Side-chain changes in a nanobody modelled against an Actinomycetes DNA-binding protein

The target is a DNA-binding protein from Actinomycetes: MTTTVIARKWHTTAEVAQMLGYGLSKTKMLVLTGEIRSIKDGRNRRILPRWVDEYVERLAREAEEQWSA

The starting nanobody, numbered sequentially rather than by an antibody scheme, is: DVQLVESGGGLVQAGGSLRLSCAASGFTFSNYNMYWGRQAPGKGREWVSGISYDSDMTAYASSVKGRFTISRDNAKNTLYLQMNNLKPEDTALYYCAKNGRSGVDRYTGFGGIYWGQGTQVTVSS

Predicted complex (target, then binder):
Amino acid sequence: MTTTVIARKWHTTAEVAQMLGYGLSKTKMLVLTGEIRSIKDGRNRRILPRWVDEYVERLAREAEEQWSA
Amino acid sequence: DVQLVESGGGLVQAGGSLRLSCAASGFTFSNYNMYWGRQAPGKGREWVSGISYDSDMTAYASSVKGRFTISRDNAKNTLYLQMNNLKPEDTALYYCAKNGRSGVDRYTGFGGIYWGQGTQVTVSS
């Protein structure tokens, strides 16, 4: 039987916390407020990698706007 | 018109307990994620806790986890914060907050935040 490496399409809230270097509770708050986009699938929250990127890019853009002020 | 009216604040000795309530009107309460925030004198506003529309997900600031419990009663359109083992650093104006975007939407994004007027909690030594 051959083991195949499967690229995960969705991340959990806990995985996103690890990706950002945040605590789980902070990441849950970002998901609950919608600052990080998600899909609710029953009790599960599913997050695309690009939605994490959107959050990071928004923070970077806001910092750059502060430099222009 | 959206209204969020907080109550239950007051003066309490360290180690004591308070239960905050937020009466909500002007929207379908059971469809929205809800939050508690607070602002201490001389500090910025910070999130304290959040709860999903159906209560299946809750979040807490690390400084209050294990001491505070968020809950909601969708039949009464009311959000609660049970605060136990209160400390002087919990002294703040506590705000109820509502997401501007419905929590029942399949795809969730940021919709802005509606804040109540706040209820004062003061914890003495």

Every structure and binding outcome described here comes from computation, and none has been measured.

Relative to the starting design, which is the first parent, R106Q with I113F makes the predicted interaction neither stronger nor weaker. In CDR3, Arg106 lies against target Ile39 and forms a backbone hydrogen bond with target Lys40, whereas Gln106 only grazes target Arg37 in a shifted pose. Phe113 gains packing on target Thr33, but binder Asn33 and Asn99 lose hydrogen bonds to the target backbone. The gains and losses may offset one another, and the parent is kept.

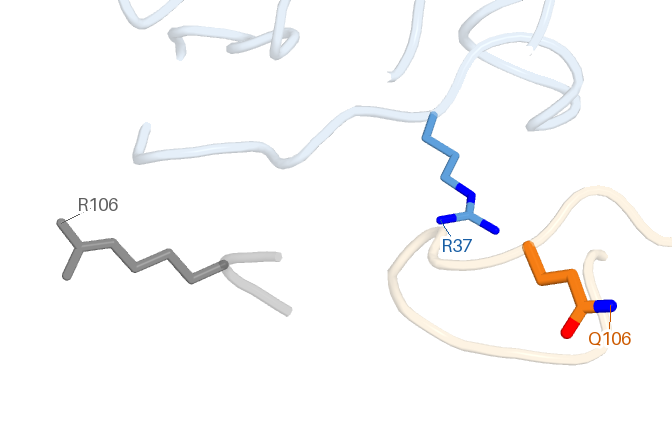
R106Q near target Arg37, with the parent laid onto the variant's pose, the old side chain in gray, the new one in orange and the target in blue. In every panel, a dashed line is a polar contact in that particular model; some don't hold up in repeat predictions, and the text doesn't count them.

With Y53Q, R106L, T108Q and G109N, the predicted hold on the target loosens. In the parent, Tyr53 of CDR2 rests on target Lys40, CDR3 residues 106 and 108 pair with the target backbone, and Gly109 skims the surface. The variant cannot be placed reliably, so the loss cannot be traced to any one change, and none is kept.

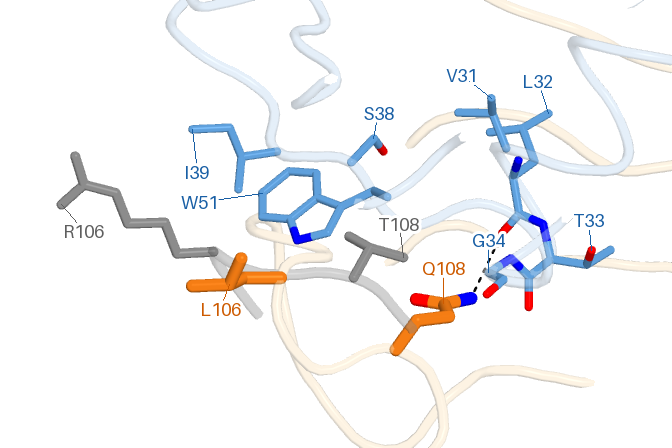
T108Q and R106L, with target residues including Ser38, Ile39 and Trp51.

If R106Q and T108Q are made, binding is predicted to be better. Both glutamines keep the backbone hydrogen bonds of their predecessors, Gln106 to target Lys40 and Gln108 to target Ser38, and Gln106 still touches target Ile39. Glutamine is generally comfortable in an extended chain beside a strand, but these unchanged contacts do not explain the gain. This variant becomes the parent.

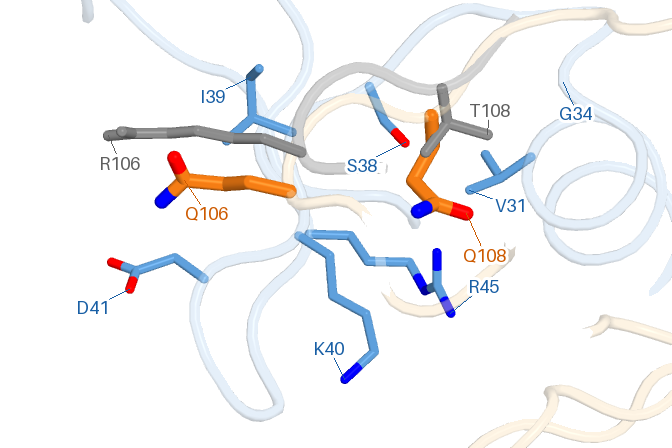
T108Q and R106Q, with target residues including Ser38, Ile39 and Lys40.

Grafting Y53D and Y107V onto the parent loosens its modelled grip. Asp53 trades ring packing on target Lys40 for a salt bridge, although binder Asp54 and Asp56 already supply negative charge there. In CDR3, Tyr107 hydrogen-bonds to target Arg37 and lies against both Arg37 and Ile39, while the short, nonpolar valine makes no lasting contact. Losing the tyrosine contacts plausibly outweighs the added salt bridge, and the parent stays.

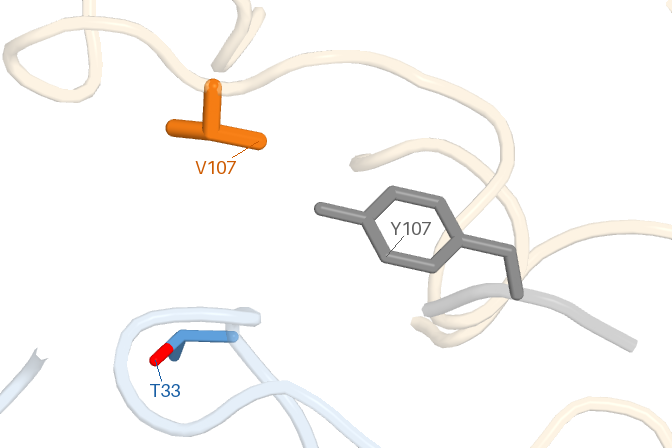
Y107V and target Thr33, with the parent laid onto the variant's pose.

Combining G103A, V104T, Q108T and I113F yields a binder expected to grip the target less firmly than the parent. Ala103 and Thr104 in CDR3 have no stable partner. Thr108 adds a hydrogen bond to target Ser38 and Phe113 meets target Thr33, but binder Gln106 loses both its packing on Ile39 and its backbone bond to Lys40. The new contacts may not compensate for this weaker pairing with the target strand. The changes are dropped.

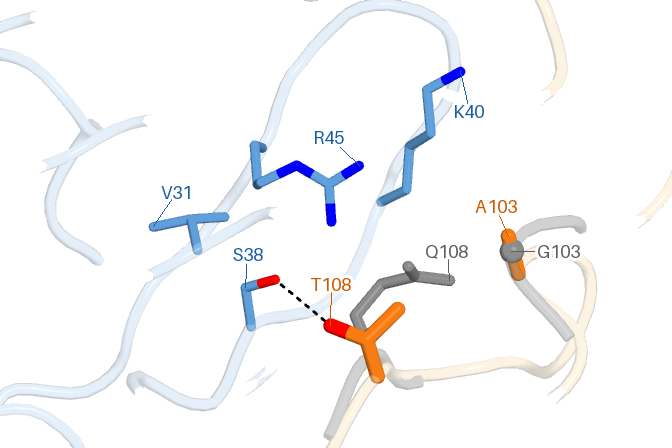
Q108T and G103A, with target Val31, Ser38, Lys40 and Arg45.

Following G50Q, D56S, T58P and F110Y, the nanobody is predicted to bind much more weakly. In the parent, Asp56 of CDR2 forms a salt bridge with target Lys40, Gly50 and Thr58 brush the target helix, and Phe110 of CDR3 rests on target Glu35. No dependable complex emerges for the variant. Lost charge, added bulk at position 50 or a proline-constrained backbone could each contribute, and the parent is retained.

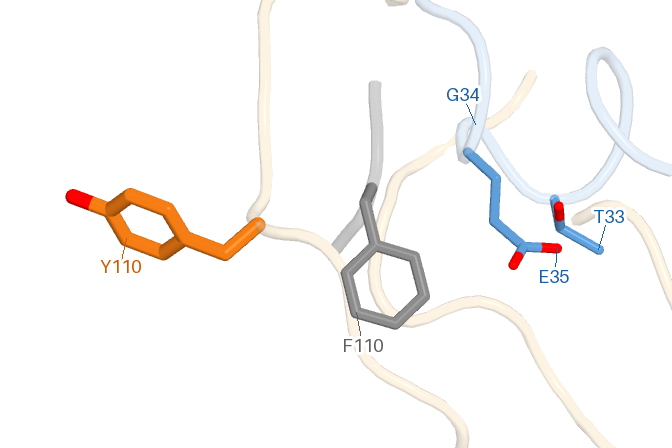
F110Y near target Thr33, Gly34 and Glu35, with the variant laid onto the parent's pose.

Relative to the parent, F110R makes the computed interaction stronger. Arg110 preserves the backbone hydrogen bond to target Gly34 and the packing on Glu35, and it adds a salt bridge to that glutamate, which phenylalanine cannot make. It also lies against target Arg58, where the like charge appears tolerable, perhaps because Glu35 is close by. This single change is carried forward.

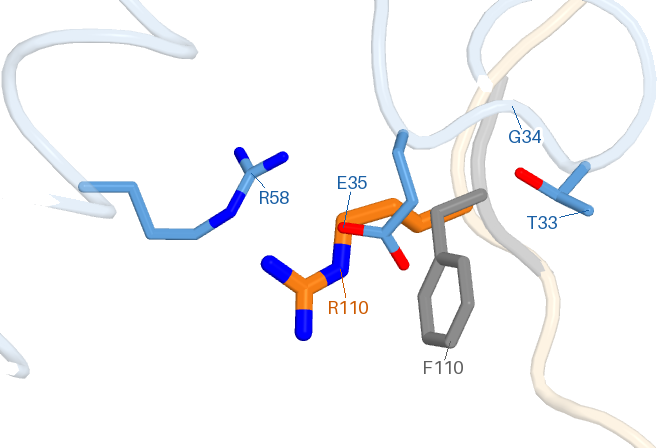
F110R, with target Thr33, Gly34, Glu35 and Arg58.

With I51V, N99S, G109R and I113F, the modelled hold on the target tightens. Arg109 lays a long side chain against target Arg37, which glycine scarcely reached, and Phe113 covers target Thr33, where isoleucine made no lasting contact. Binder Tyr107 also gains a hydrogen bond to Arg37 and packing on Arg37 and target Trp51. Val51 in CDR2 remains marginal, while Ser99 and Asn33 of the binder no longer bond to the target backbone. Broader CDR3 packing probably outweighs these losses, though no single change can be credited. All four enter the new parent.

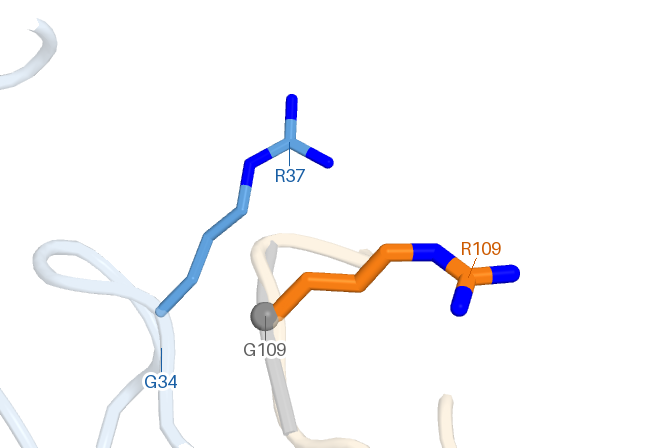
G109R, with target Gly34 and Arg37.

If V51I, Q106R, Q108T and R110F are made, binding is expected to be far poorer. These returns to the starting residues keep the backbone bonds to target Lys40, Ser38 and Gly34, and Thr108 even adds a hydrogen bond to target Arg45. Phe110, however, gives up the salt bridge to target Glu35. The result agrees with the earlier gains from Arg110 and the glutamine pair, and the parent stands.

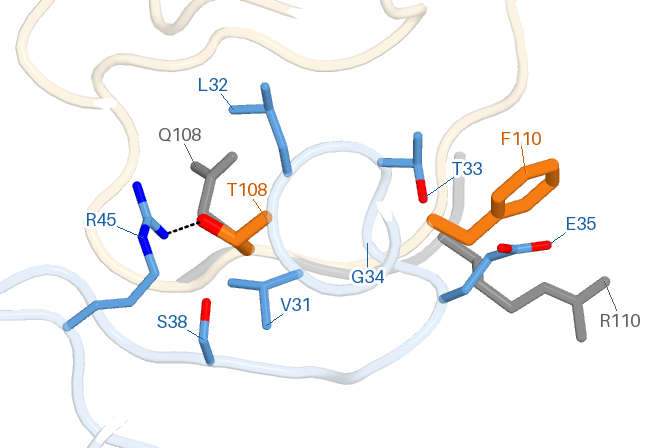
R110F and Q108T, with target residues including Glu35, Ser38 and Arg45.

Grafting Q106R, Q108T, R110F and F113A onto the parent greatly loosens its predicted grip. The salt bridge to target Glu35 is again missing, and Ala113 is too short to replace the ring on target Thr33. Extra hydrogen bonds from binder Arg106, Thr108 and Asn33 evidently do not make up the difference. The variant is set aside.

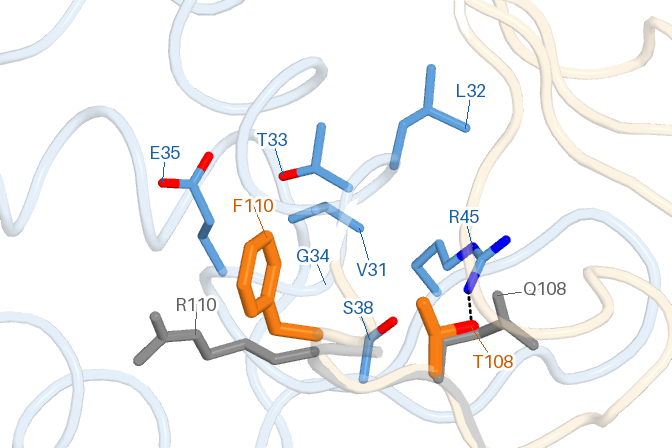
R110F and Q108T, with target residues including Thr33, Gly34, Glu35 and Ser38.

Pairing R109G with R110F yields a binder predicted to grip far less firmly. In the parent these arginines engage target Arg37, Gly34, Glu35 and Arg58, but neither replacement holds a steady contact. Binder Gln106 also loses its backbone bond to Lys40, and binder Tyr107 leaves Arg37 for Glu35. The two arginines may therefore help seat the surrounding loop, and both are retained.

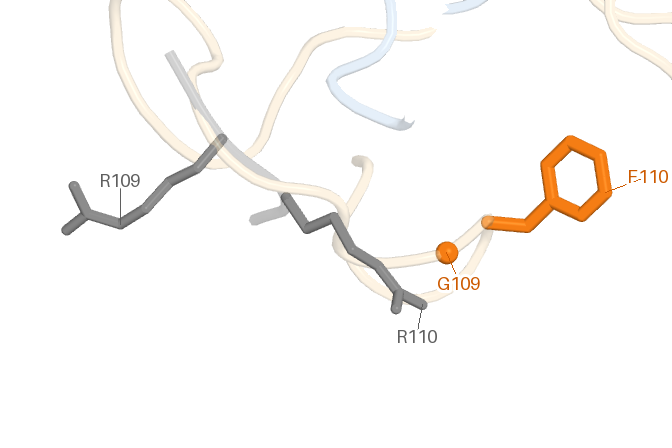
R110F and R109G, with the parent laid onto the variant's pose.

Following A59Q, the nanobody is expected to bind much more weakly. Ala59 of CDR2 fits against Lys28 and Met29 on the target helix, and with glutamine there the binder has no reliable placement. Because the change is made alone, the loss belongs to this position, probably because a longer, polar side chain cannot fit where a methyl group does. Alanine is kept.

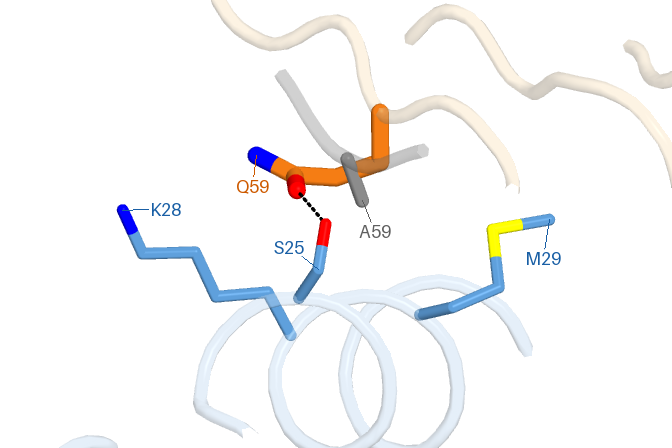
A59Q, with target Ser25, Lys28 and Met29.

Relative to the parent, S52T with D54Y makes the predicted interaction far weaker. In CDR2, Ser52 lightly touches target Leu32 and Arg45, and Asp54 forms a salt bridge with target Lys40. Tyrosine removes that charge and both changes add bulk, but the variant's pose is too uncertain to show which matters. Neither is adopted.

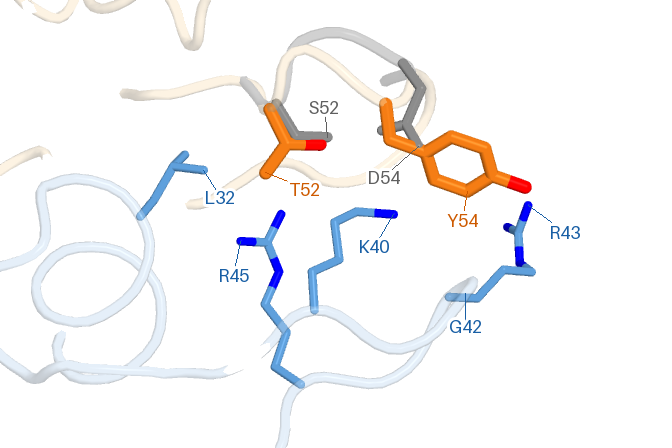
D54Y and S52T near target Leu32, Lys40, Arg43 and Arg45, with the variant laid onto the parent's pose.

With Q106Y and Q108L, the computed hold on the target loosens. Both backbone bonds to the target strand survive, and Leu108 gains packing on target Arg45. Meanwhile binder Met57 leaves Arg45, Tyr53 leaves target Lys40, and framework Tyr60 loses its bond to target Ser25. The more hydrophobic pair may disturb the seating of neighbouring CDR2, and the glutamines stay.

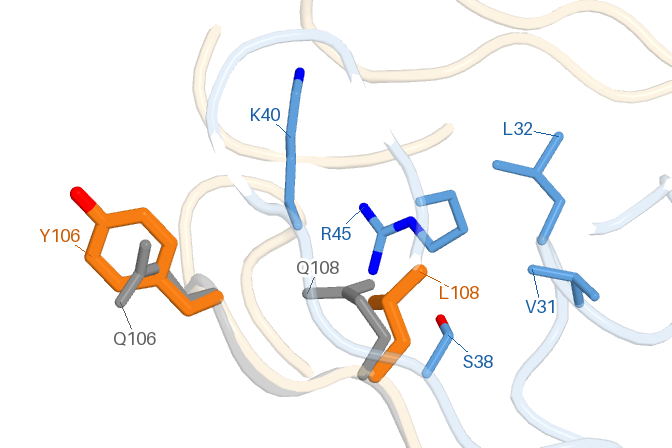
Q108L and Q106Y, with target residues including Ser38, Lys40 and Arg45.

If V51I, Q106Y, R110F and F113P are made, predicted binding is far poorer. Position 51 stays peripheral, but CDR3 residues 106, 108 and 110 all lose their backbone bonds to the target. Phe110 sits on target Thr33 instead of Glu35, Pro113 makes no stable contact, and Arg109 comes off target Arg37. Proline may reshape a loop already deprived of its salt bridge. The parent is unchanged.

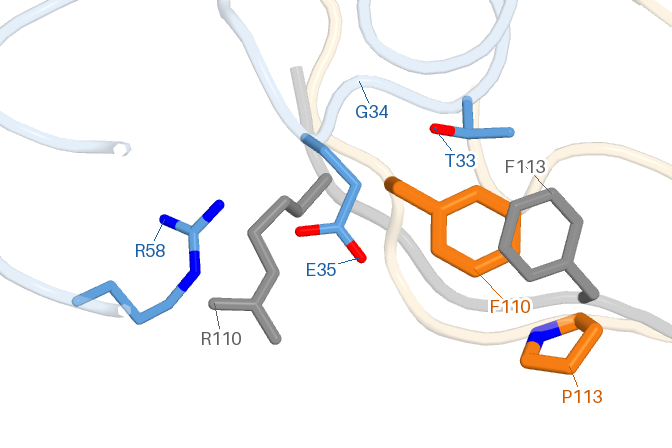
R110F and F113P, with target Thr33, Gly34, Glu35 and Arg58.

Grafting V104T onto the parent leaves its modelled grip essentially unchanged. Neither valine nor the similarly shaped threonine has a persistent target contact at this CDR3 position, so the added hydroxyl presumably has little to act on. Valine is retained.

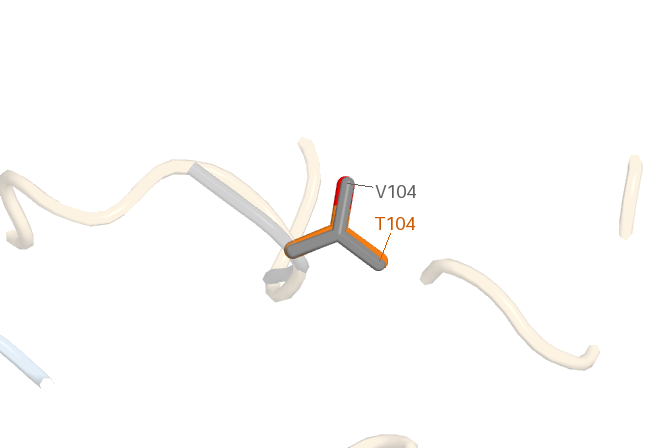
V104T, with no target residue near enough to be drawn.

Combining N33M, Q106W, Q108Y and R110T yields a binder expected to grip far less firmly. Asn33 of CDR1 rests on target Leu32, which methionine only grazes. Trp106 finds target Arg37 and Ile39, and Tyr108 finds Arg37 and Arg58, but both give up their backbone bonds to the strand. Thr110 keeps none of the arginine's contacts. Aromatic packing seems a poor substitute for backbone pairing and the salt bridge, and the changes are not kept.

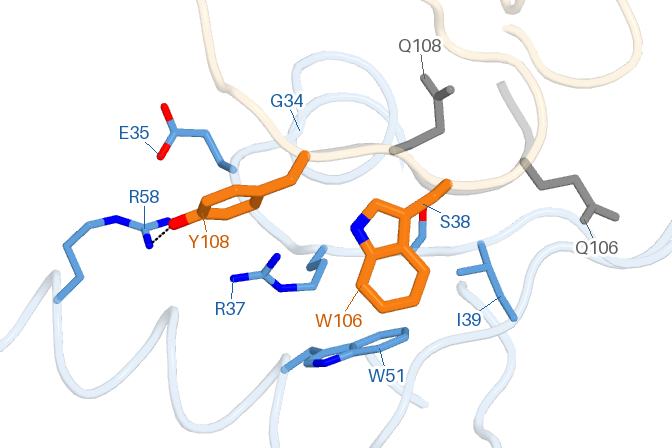
Q106W and Q108Y, with target residues including Arg37, Ile39, Trp51 and Arg58.

The best design overall carries I51V, N99S, R106Q, T108Q, G109R, F110R and I113F. It has a confidently modelled interface and is predicted to bind far better than the starting nanobody.

Its sequence is: DVQLVESGGGLVQAGGSLRLSCAASGFTFSNYNMYWGRQAPGKGREWVSGVSYDSDMTAYASSVKGRFTISRDNAKNTLYLQMNNLKPEDTALYYCAKSGRSGVDQYQRRGGFYWGQGTQVTVSS

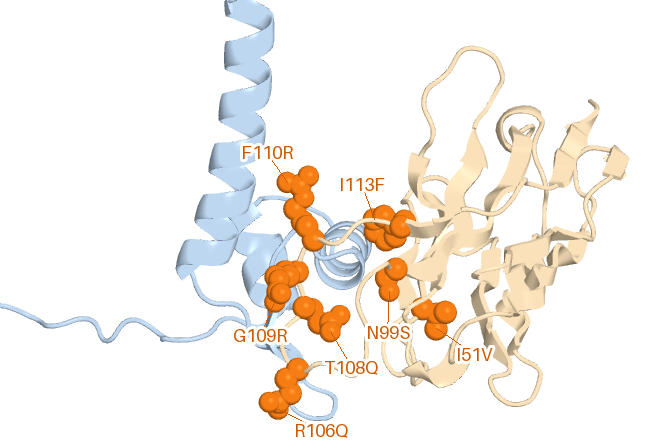
The whole final complex, with the target in pale blue, the binder in pale orange and the side chains that differ from the start as orange spheres.

Against this target, the predictions favor a CDR3 whose backbone pairs with target Lys40, Ser38 and Gly34 through binder positions 106, 108 and 110. Glutamines at 106 and 108 are the best pair tried, and arginine at 110, facing target Glu35, is the one gain isolated to a single change. Binder Tyr107 and Arg109 on target Arg37, and Phe113 on target Thr33, extend this surface, although they are supported only in combination and Phe113 also appears in variants that do not improve.

Elsewhere, the favored design keeps a small side chain at binder position 59, and it surrounds target Lys40 with Tyr53 and the acidic Asp54 and Asp56. Binder Tyr35, Trp47 and Met57, which are never varied, cover the target helix. The predictions disfavor glutamine at 59, along with combinations that remove the CDR2 acids or Arg110, introduce proline at 58 or 113, or put large hydrophobic residues at 106 and 108, even when these bring new contacts.